Side-chain replacements in a minibinder against a Paraburkholderia response regulator

The target is a DNA-binding response regulator from Paraburkholderia, possibly represented here by only one domain.

Target sequence: MKIKVVLADQHPVVIVGLSYFLSNINTIDVIGEAGSPDEIPRLVSGGGCDVLVTGLLSSGGIKGGGLRLIEDIRRQFPDLKIVVFTMIRNHAITKQLLKLGVRSVINKSDQIDHLIIAIHTVYAGAVYFPAAGDAMSNAAGRISVAGSKSQELSQREMEVIRLIASGMSITEIAEYKHRAVQTVSAQKIKAMKKLGVSSEAELYQYAFESGMLHPTISEM

Starting binder sequence: SREREAKRERLLELFDELAERPSNESFDEAARLLREVGDPEEIIVGERILARMRNEHEFAERLRRR

The predicted pose of the binder on its target:
């Protein structure tokens, strides 16, 4: 007997990659995939879904829509177990998810095995919050990358980071801003040094954790 | 662009191929396409998934040779 899972995420590579990866786990059956919040009720209705794994998706008219989505799903499907799979590390948002009855919040930048553990744990009726990503040792509720956040990013450096976090490549940014590719690359490197991050993965994590950008802000 | 859309579609197809018939060539192509045309969040998650799938493939290959 398999745990019946629905996956919801706005990024096709995340959905497809997870679906194929999880379907190879003997105890998990991915029974549906949603690319938008509108699709979730149909896929989880009828009692066939045990666990919903969802990002904090928004539809057009819903600001901060991921929390509202979770609230609506919890109200409409109170027995459904929910695992949130997100880049967001904001502790205030995490606490609100807990209050809404979410049983696990897994960060997309963590090891994928945490998601597998979360699915099994919440199916069994327990909660799962990995210690590394959700430690409340920081009073601001964020995990910081070391030390250099006290250095101010220039306006150009901040703009480059925001455009990268929105999904633009260095080449696309250079064309958009009418700058040389080398100039944009240097601005990225300078920003990374000032922030104390050493990889693009850490840079993306910083941008999401600091609230700079959600990937779907153009819908405003 | 049409070229970018084709590469994104190929990337999605590669995940299906890797699930059924994994190979180092297909892992390498998927990783390359992911970095070329993936959104930042897709790159972060996709690289972790590909690494985990490759590790499982390599482990399974060692068991078959015993």
């Amino acid at each position: 007997m398999k745990i019946k899972v629905v996956l919801a995420d706005q990024h096709p590579v995340v959905i497809v990659g997870l679906s194929y990866f999880l379907s190879n786990i003997n105890t998990i059956d991915v029974i549906g995939e949603a690319g938008s919040p509108d699709e979730i009720p149909r896929l989880v209705s009828g009692g066939g879904c045990d666990v919903l794994v969802t990002g904090l998706l928004s539809s057009g008219g819903i600001k901060g829509g991921g929390l509202r989505l979770i609230e609506d799903i919890r109200r409409q499907f109170p027995d459904l177990k929910i695992v949130v799979f997100t880049m967001i590390r904001n502790h205030a948002i995490t606490k609100q998810l807990l209050k809404l009855g979410v049983r696990s919040v897994i960060n997309k930048s963590d090891q994928i095995d945490h998601l597998i553990i979360a699915i099994h744990t919440v199916y069994a009726g327990a909660v799962y919050f990995p210690a590394a990503g959700d430690a409340m040792s920081n009073a601001a509720g964020r995990i910081s990358v070391a030390g250099s956040k006290s250095q101010e990013l220039s306006q150009r450096e901040m703009e480059v980071i925001r455009l990268i976090a929105s999904g633009m490549s260095i080449t696309e940014i250079a064309e958009y801003k009418h700058r040389a590719v080398q100039t944009v690359s240097a601005q990225k490197i300078k920003a990374m040094k000032k922030l104390g991050v050493s990889s693009e993965a850490e840079l993306y994590q910083y941008a999401f954790e600091s609230g700079m950008l959600h990937p779907t802000i153009s819908e405003m | 662009s049409r070229e970018r859309e084709a590469k994104r579609e190929r990337l999605l197809e590669l995940f299906d191929e890797l699930a059924e018939r994994p190979s180092n060539e297909s892992f390498d192509e998927a990783a390359r396409l992911l970095r070329e045309v993936g959104d930042p969040e897709e790159i972060i998650v996709g690289e972790r998934i590909l690494a985990r799938m490759r590790n499982e493939h390599e482990f399974a290959e060692r068991l078959r040779r015993r």

All structures and binding changes below are computational predictions, and none has been observed in an experiment.

Mutant 1. With F15Y and E41L together, predicted binding worsens sharply. In the starting binder, F15 in helix 1 rests against target V13 and G17. E41, in helix 3, hydrogen-bonds to target H11, touches M87 and forms a salt bridge with K108, although it also lies near the like-charged D9. The mutant cannot be placed reliably on the target, so its contacts are unknown. Leucine cannot make glutamate's polar bonds, and tyrosine adds a hydroxyl at a nonpolar contact, so either could be responsible. The starting binder remains the working design.

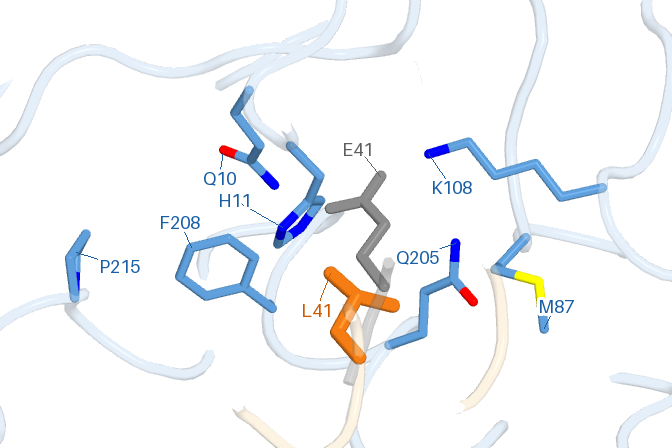
E41L among target residues including H11, M87 and K108, with the old side chain in gray, the new one in orange and the target in blue. Each close-up shows one of several predicted models, with close polar atoms joined by dashes; a bond that most other predictions lack is treated as absent in the text.

Mutant 2. Per the model, E41L with I49L probably lowers affinity for the target by a wide margin. Binder I49, in helix 3, normally sits against a hydrophobic patch formed by target G17, L18, F21 and I112. Leucine keeps that character but branches differently. Again there is no trustworthy binding arrangement. E41L is common to both mutants so far, which casts suspicion on it without isolating its effect. Neither replacement is kept.

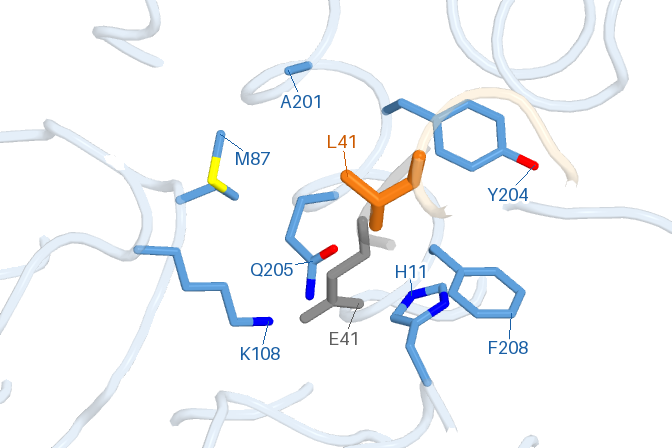
E41L with nearby target residues, including H11, M87, K108 and F208.

Mutant 3. The predicted affinity of the E41R, E42R variant, set against the working design, comes out far behind. Binder E42 normally lies against target H11 and V13 and hydrogen-bonds to the V13 backbone, near the start of a target helix. The model finds no dependable fit for the mutant. Reversing both charges plausibly turns the attraction to target K108 into repulsion and puts a cation by exposed backbone NH groups, but the two effects cannot be separated. Both glutamates stay.

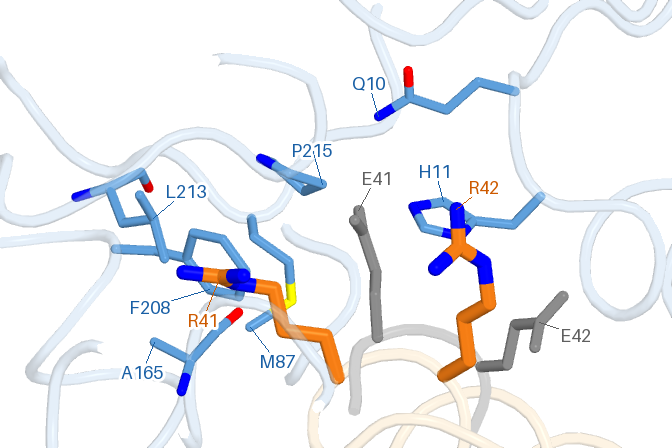
E41R and E42R, overlaid on the earlier design's pose, near target Q10, H11 and M87.

Mutant 4. Applied to the working design, L11N is predicted to strongly disfavor binding. Binder L11, in helix 1, only grazes target V13, and asparagine makes no lasting contact. The binder repositions: its F15 leaves target G17 and its D16 loses its hydrogen bond and contact with target Y20, while its M53 comes up against that ring. Leucine may be supporting the binder's own helices, a job for which polar asparagine is poorly suited. L11 is retained.

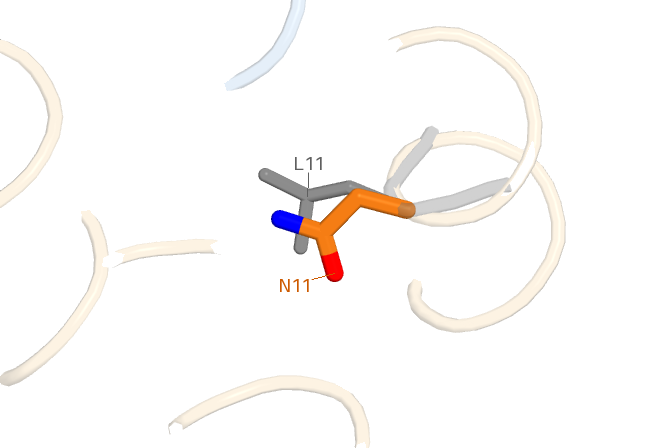
L11N, with the old binder overlaid on the new pose and no target residue near enough to draw.

Mutant 5. Consider R48Q. Relative to the working design, predicted affinity is raised. In binder helix 3, R48 touches target S109 and hydrogen-bonds to the backbone of S109 and D110. Q48 instead bonds to the backbone of K108, D110 and I112, and rests against I112. Glutamine's amide can both donate and accept hydrogen bonds, which probably suits this target loop better than arginine's donor-only group. Elsewhere, binder D39 gains contact with target H11 and binder R52 loses contact with target I112. R48Q enters the working design.

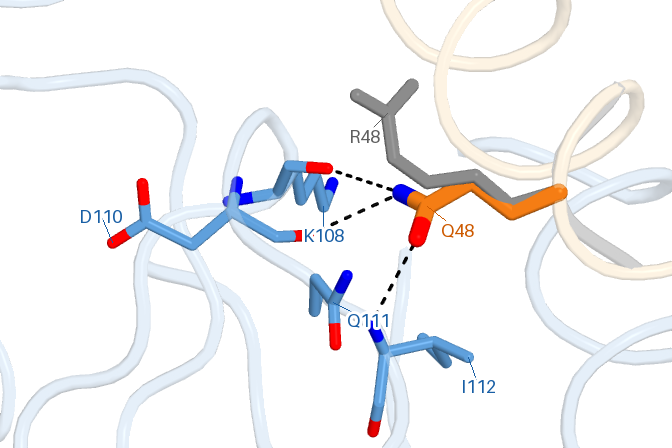
R48Q beside target K108, D110, Q111 and I112, with the old binder overlaid on the new pose.

Mutant 6. Modelled binding with L34R worsens greatly. Binder L34, in helix 2, just brushes target V13, and arginine has no consistent target partner. Binder R8 gains contact with target P12, while binder F15 loses target G17. These small changes hardly explain so large a drop. One possibility is that a charged residue here disturbs the packing between the binder's helices. The working design keeps L34.

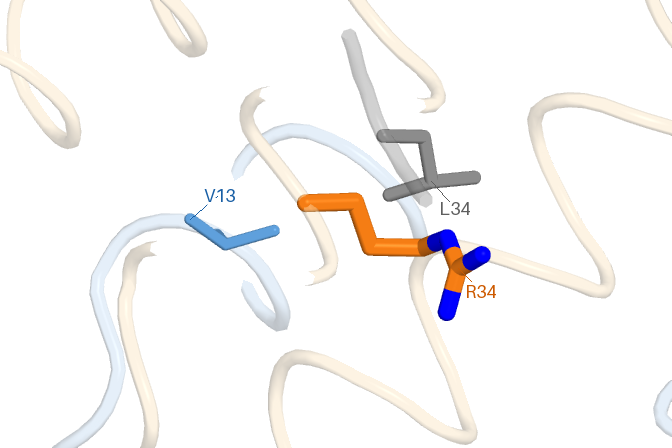
L34R and target V13.

Mutant 7. According to the model, E42L probably lowers affinity for the target. Leucine still touches target H11 but gives up both the contact with V13 and the hydrogen bond to its backbone. The binder settles differently, with its F15 losing target V16 and its D39 losing contact with target H11. The start of a helix carries a partial positive charge, so this spot likely suits an acid better than a hydrocarbon. E42L is dropped.

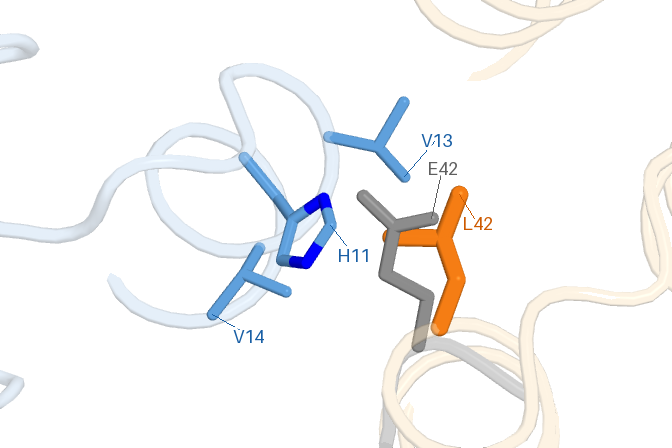
E42L near target H11, V13 and V14, with the old binder overlaid on the new pose.

Mutant 8. Set against the working design, the computed affinity of the E42V variant comes out behind. Valine preserves glutamate's contacts with target H11 and V13, though it cannot hydrogen-bond to the V13 backbone, and binder F15 again loses target V16. Touching the same residues is apparently not enough without the acidic group. E42 stays.

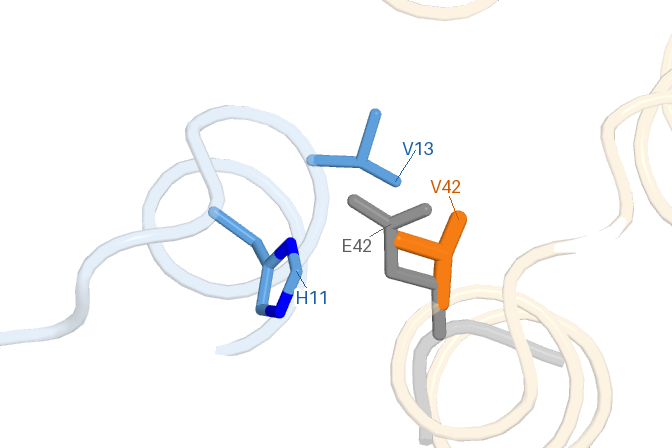
E42V beside target H11 and V13, with the old binder overlaid on the new pose.

Mutant 9. Applied together to the working design, D39T and E41D are predicted to favor binding. At binder loop position 39, threonine keeps aspartate's hydrogen bond and contact with target H11. Binder D41 keeps the hydrogen bond to target H11, the salt bridge with K108 and the contacts with H11, M87 and K108, but no longer lies close to target D9. Less charge repulsion could help, as could a neutral residue in the binder loop. This mutant cannot assign the credit, and both replacements are carried forward.

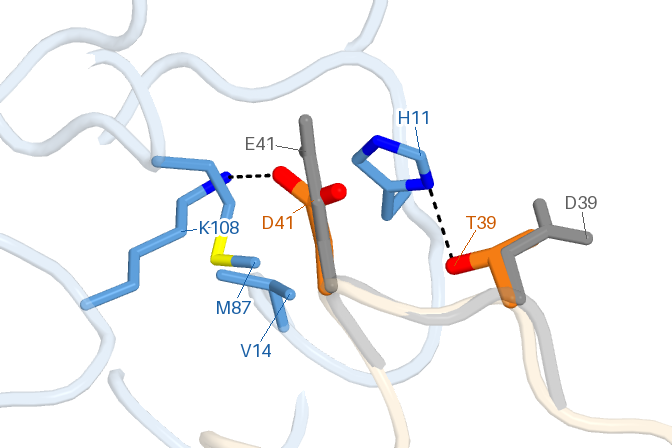
E41D and D39T with target H11, V14, M87 and K108, the old binder overlaid on the new pose.

Mutant 10. Consider E42R alone. Relative to the working design, expected affinity is greatly lowered. Where glutamate meets target H11 and V13 and bonds to the V13 backbone, arginine leaves the binder without a credible placement. Charge reversal at this position is thus sufficient for a large predicted loss, consistent with a long cation being ill-suited to the start of the target helix. The replacement is discarded.

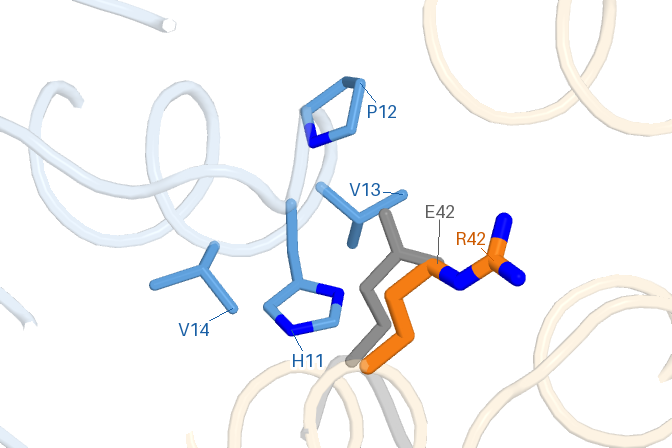
E42R, overlaid on the earlier design's pose, near target H11, P12, V13 and V14.

Mutant 11. Predicted binding with E56N holds. Binder E56, in helix 3, hydrogen-bonds to target Y20, whereas the shorter asparagine scarcely reaches it. That bond seems to add little, perhaps because water can satisfy the same groups. The working design retains E56.

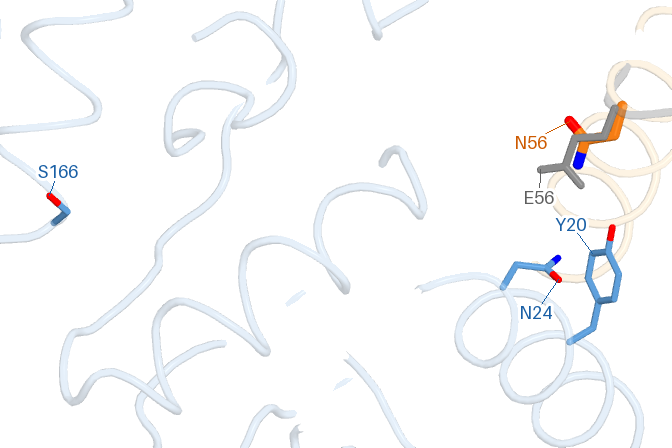
E56N with target Y20, N24 and S166.

Mutant 12. Per the model, F59W probably does not alter affinity for the target. Binder F59, farther along helix 3, has no persistent target contact, and tryptophan makes only a glancing one with target Y176. The position appears too peripheral for a larger ring to matter. F59 stays.

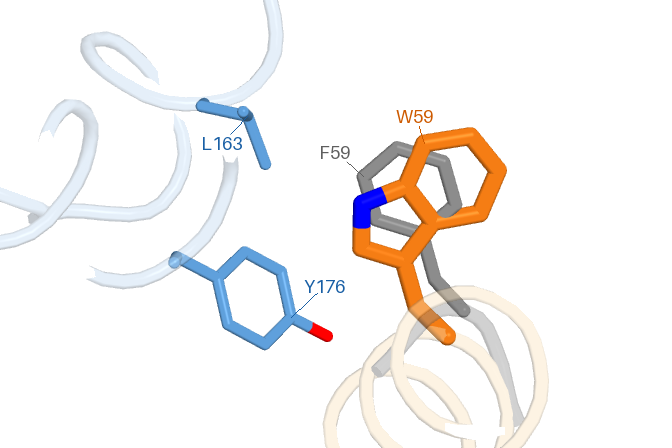
F59W with target L163 and Y176.

Mutant 13. The modelled affinity of the M53G variant comes out ahead of the working design. Binder M53, in helix 3, lies against target Y20, which glycine hardly contacts. Binder F15, L18 and I49, however, all gain contact with Y20. Removing methionine seems to make room for the ring to nestle between binder helices 1 and 3. That apparently outweighs glycine's usual cost to a helix and the loss of the binder's D41 contact with target M87, its I49 contact with target I112 and its E56 hydrogen bond to Y20. M53G joins the working design.

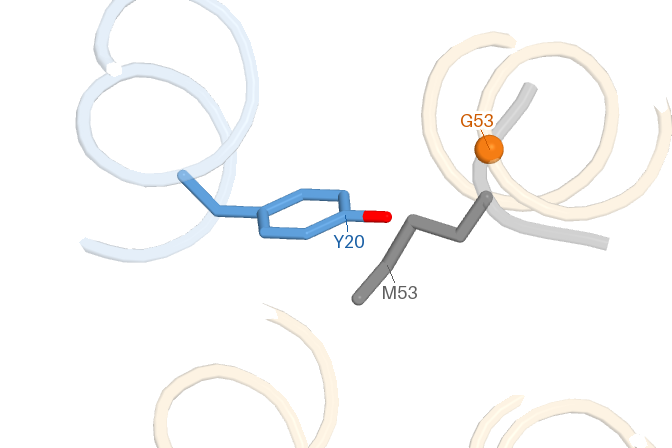
M53G and target Y20.

Mutant 14. Applied to the working design, the reversion D41E is predicted to be binding-neutral. Both acids hydrogen-bond to target H11 and form the salt bridge with K108. Glutamate regains contact with target M87 but also approaches D9 again. Either length serves, which hints that D39T supplied the gain in mutant 9, although M53G has since changed the background. D41 is kept.

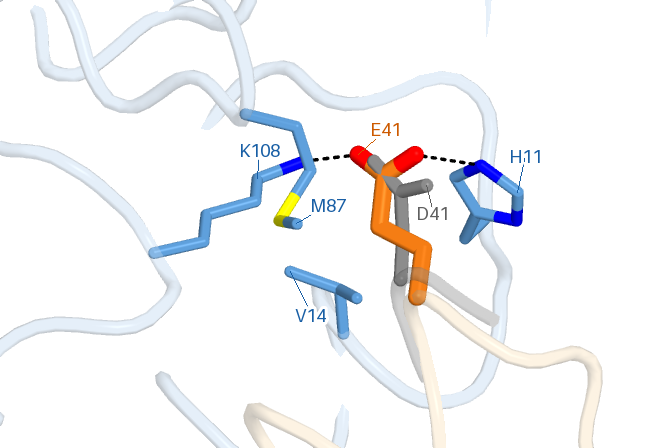
D41E among target H11, V14, M87 and K108.

Mutant 15. Consider R52L. Relative to the working design, predicted affinity is neither raised nor lowered. Binder R52, in helix 3, forms a salt bridge with target D113. Leucine exchanges this for faint contacts with target F21, I112, D113 and Y176. The salt bridge may be worth little, or the new contacts may make up for it. R52 remains.

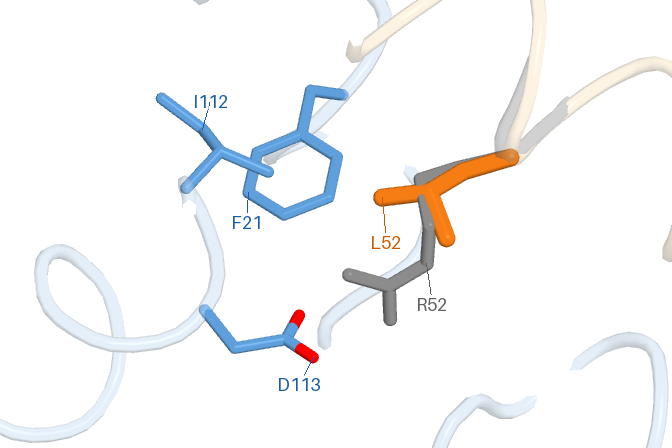
R52L near target F21, I112 and D113, with the old binder overlaid on the new pose.

Mutant 16. Computed binding with L12D worsens. Binder L12, in helix 1, covers target P12, V13 and V16, while aspartate only skims P12 and V13. Binder F15 also loses target V16 and Y20, and binder I49 loses target F21. Binder D41 and I49 recover their respective contacts with target M87 and I112, evidently without offsetting the loss. A short, charged side chain is probably a poor cover for this nonpolar surface, and L12 stays.

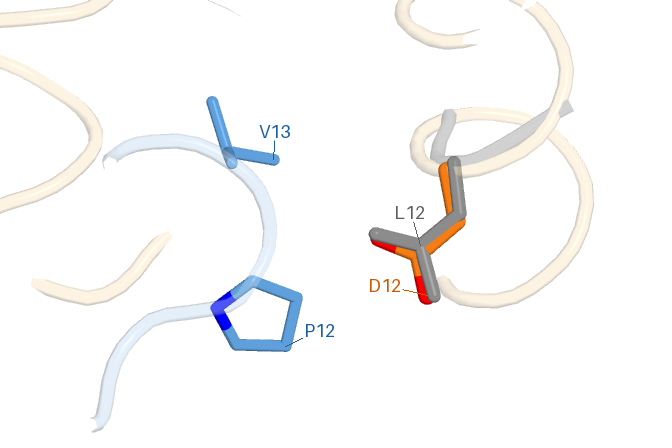
L12D beside target P12 and V13, with the old binder overlaid on the new pose.

Mutant 17. By the model's estimate, E42D probably leaves affinity for the target unchanged. Aspartate still touches target V13 but loses the hydrogen bond to its backbone and the contact with H11, and binder F15 loses V13. Since leucine, valine and arginine all reduce predicted binding at this position and aspartate does not, the negative charge seems to matter more than that particular hydrogen bond. The working design keeps E42.

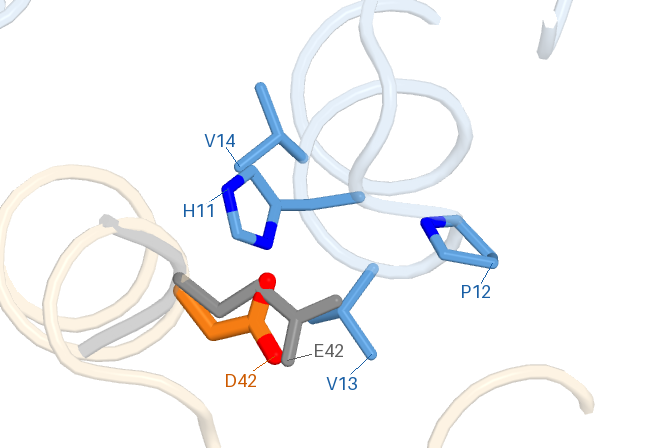
E42D with target H11, P12, V13 and V14.

The best design overall is mutant 13, which carries D39T, E41D, R48Q and M53G. It has a confidently modelled interface and is predicted to bind far better than the starting binder.

Final binder sequence: SREREAKRERLLELFDELAERPSNESFDEAARLLREVGTPDEIIVGEQILARGRNEHEFAERLRRR

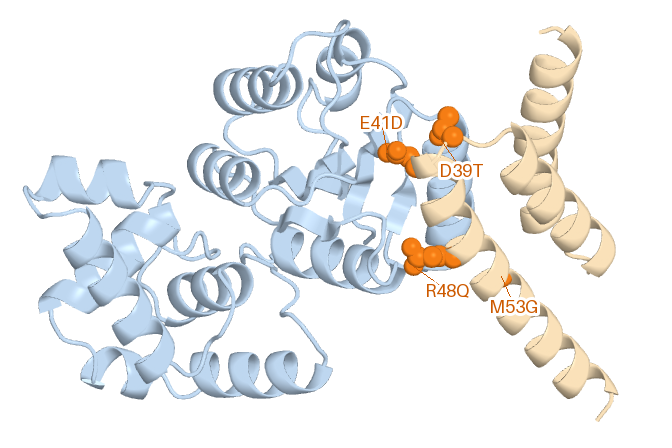
The whole final complex, with the target in pale blue, the binder in pale orange and the side chains that differ from the start as orange spheres.

Against this target, the predictions favor a hydrophobic face bordered by well-placed polar groups. Binder L12 and F15 cover the target helix around V13 and V16, while binder V45 meets target V14 and F85 and binder I49 meets target G17, L18 and F21. Of these binder positions, only 12 is tested alone. Target Y20 appears to need room, which glycine at 53 provides, letting binder F15, L18, A19 and I49 surround the ring.

On the polar side, the model favors an acid of either length at 41, facing target H11 and K108, and another at 42, by the start of the target helix. Threonine at 39 suits target H11, at least in the combinations tried, and glutamine at 48 is preferred to arginine against the backbone of the target's K108 to I112 stretch. Binder positions 52, 56 and 59 tolerate the replacements tried without benefiting from them. The predictions argue against a positive or nonpolar side chain at 42, an acid at 12, and polar or charged replacements for binder L11 and L34, which seem to matter far more than their light target contacts suggest.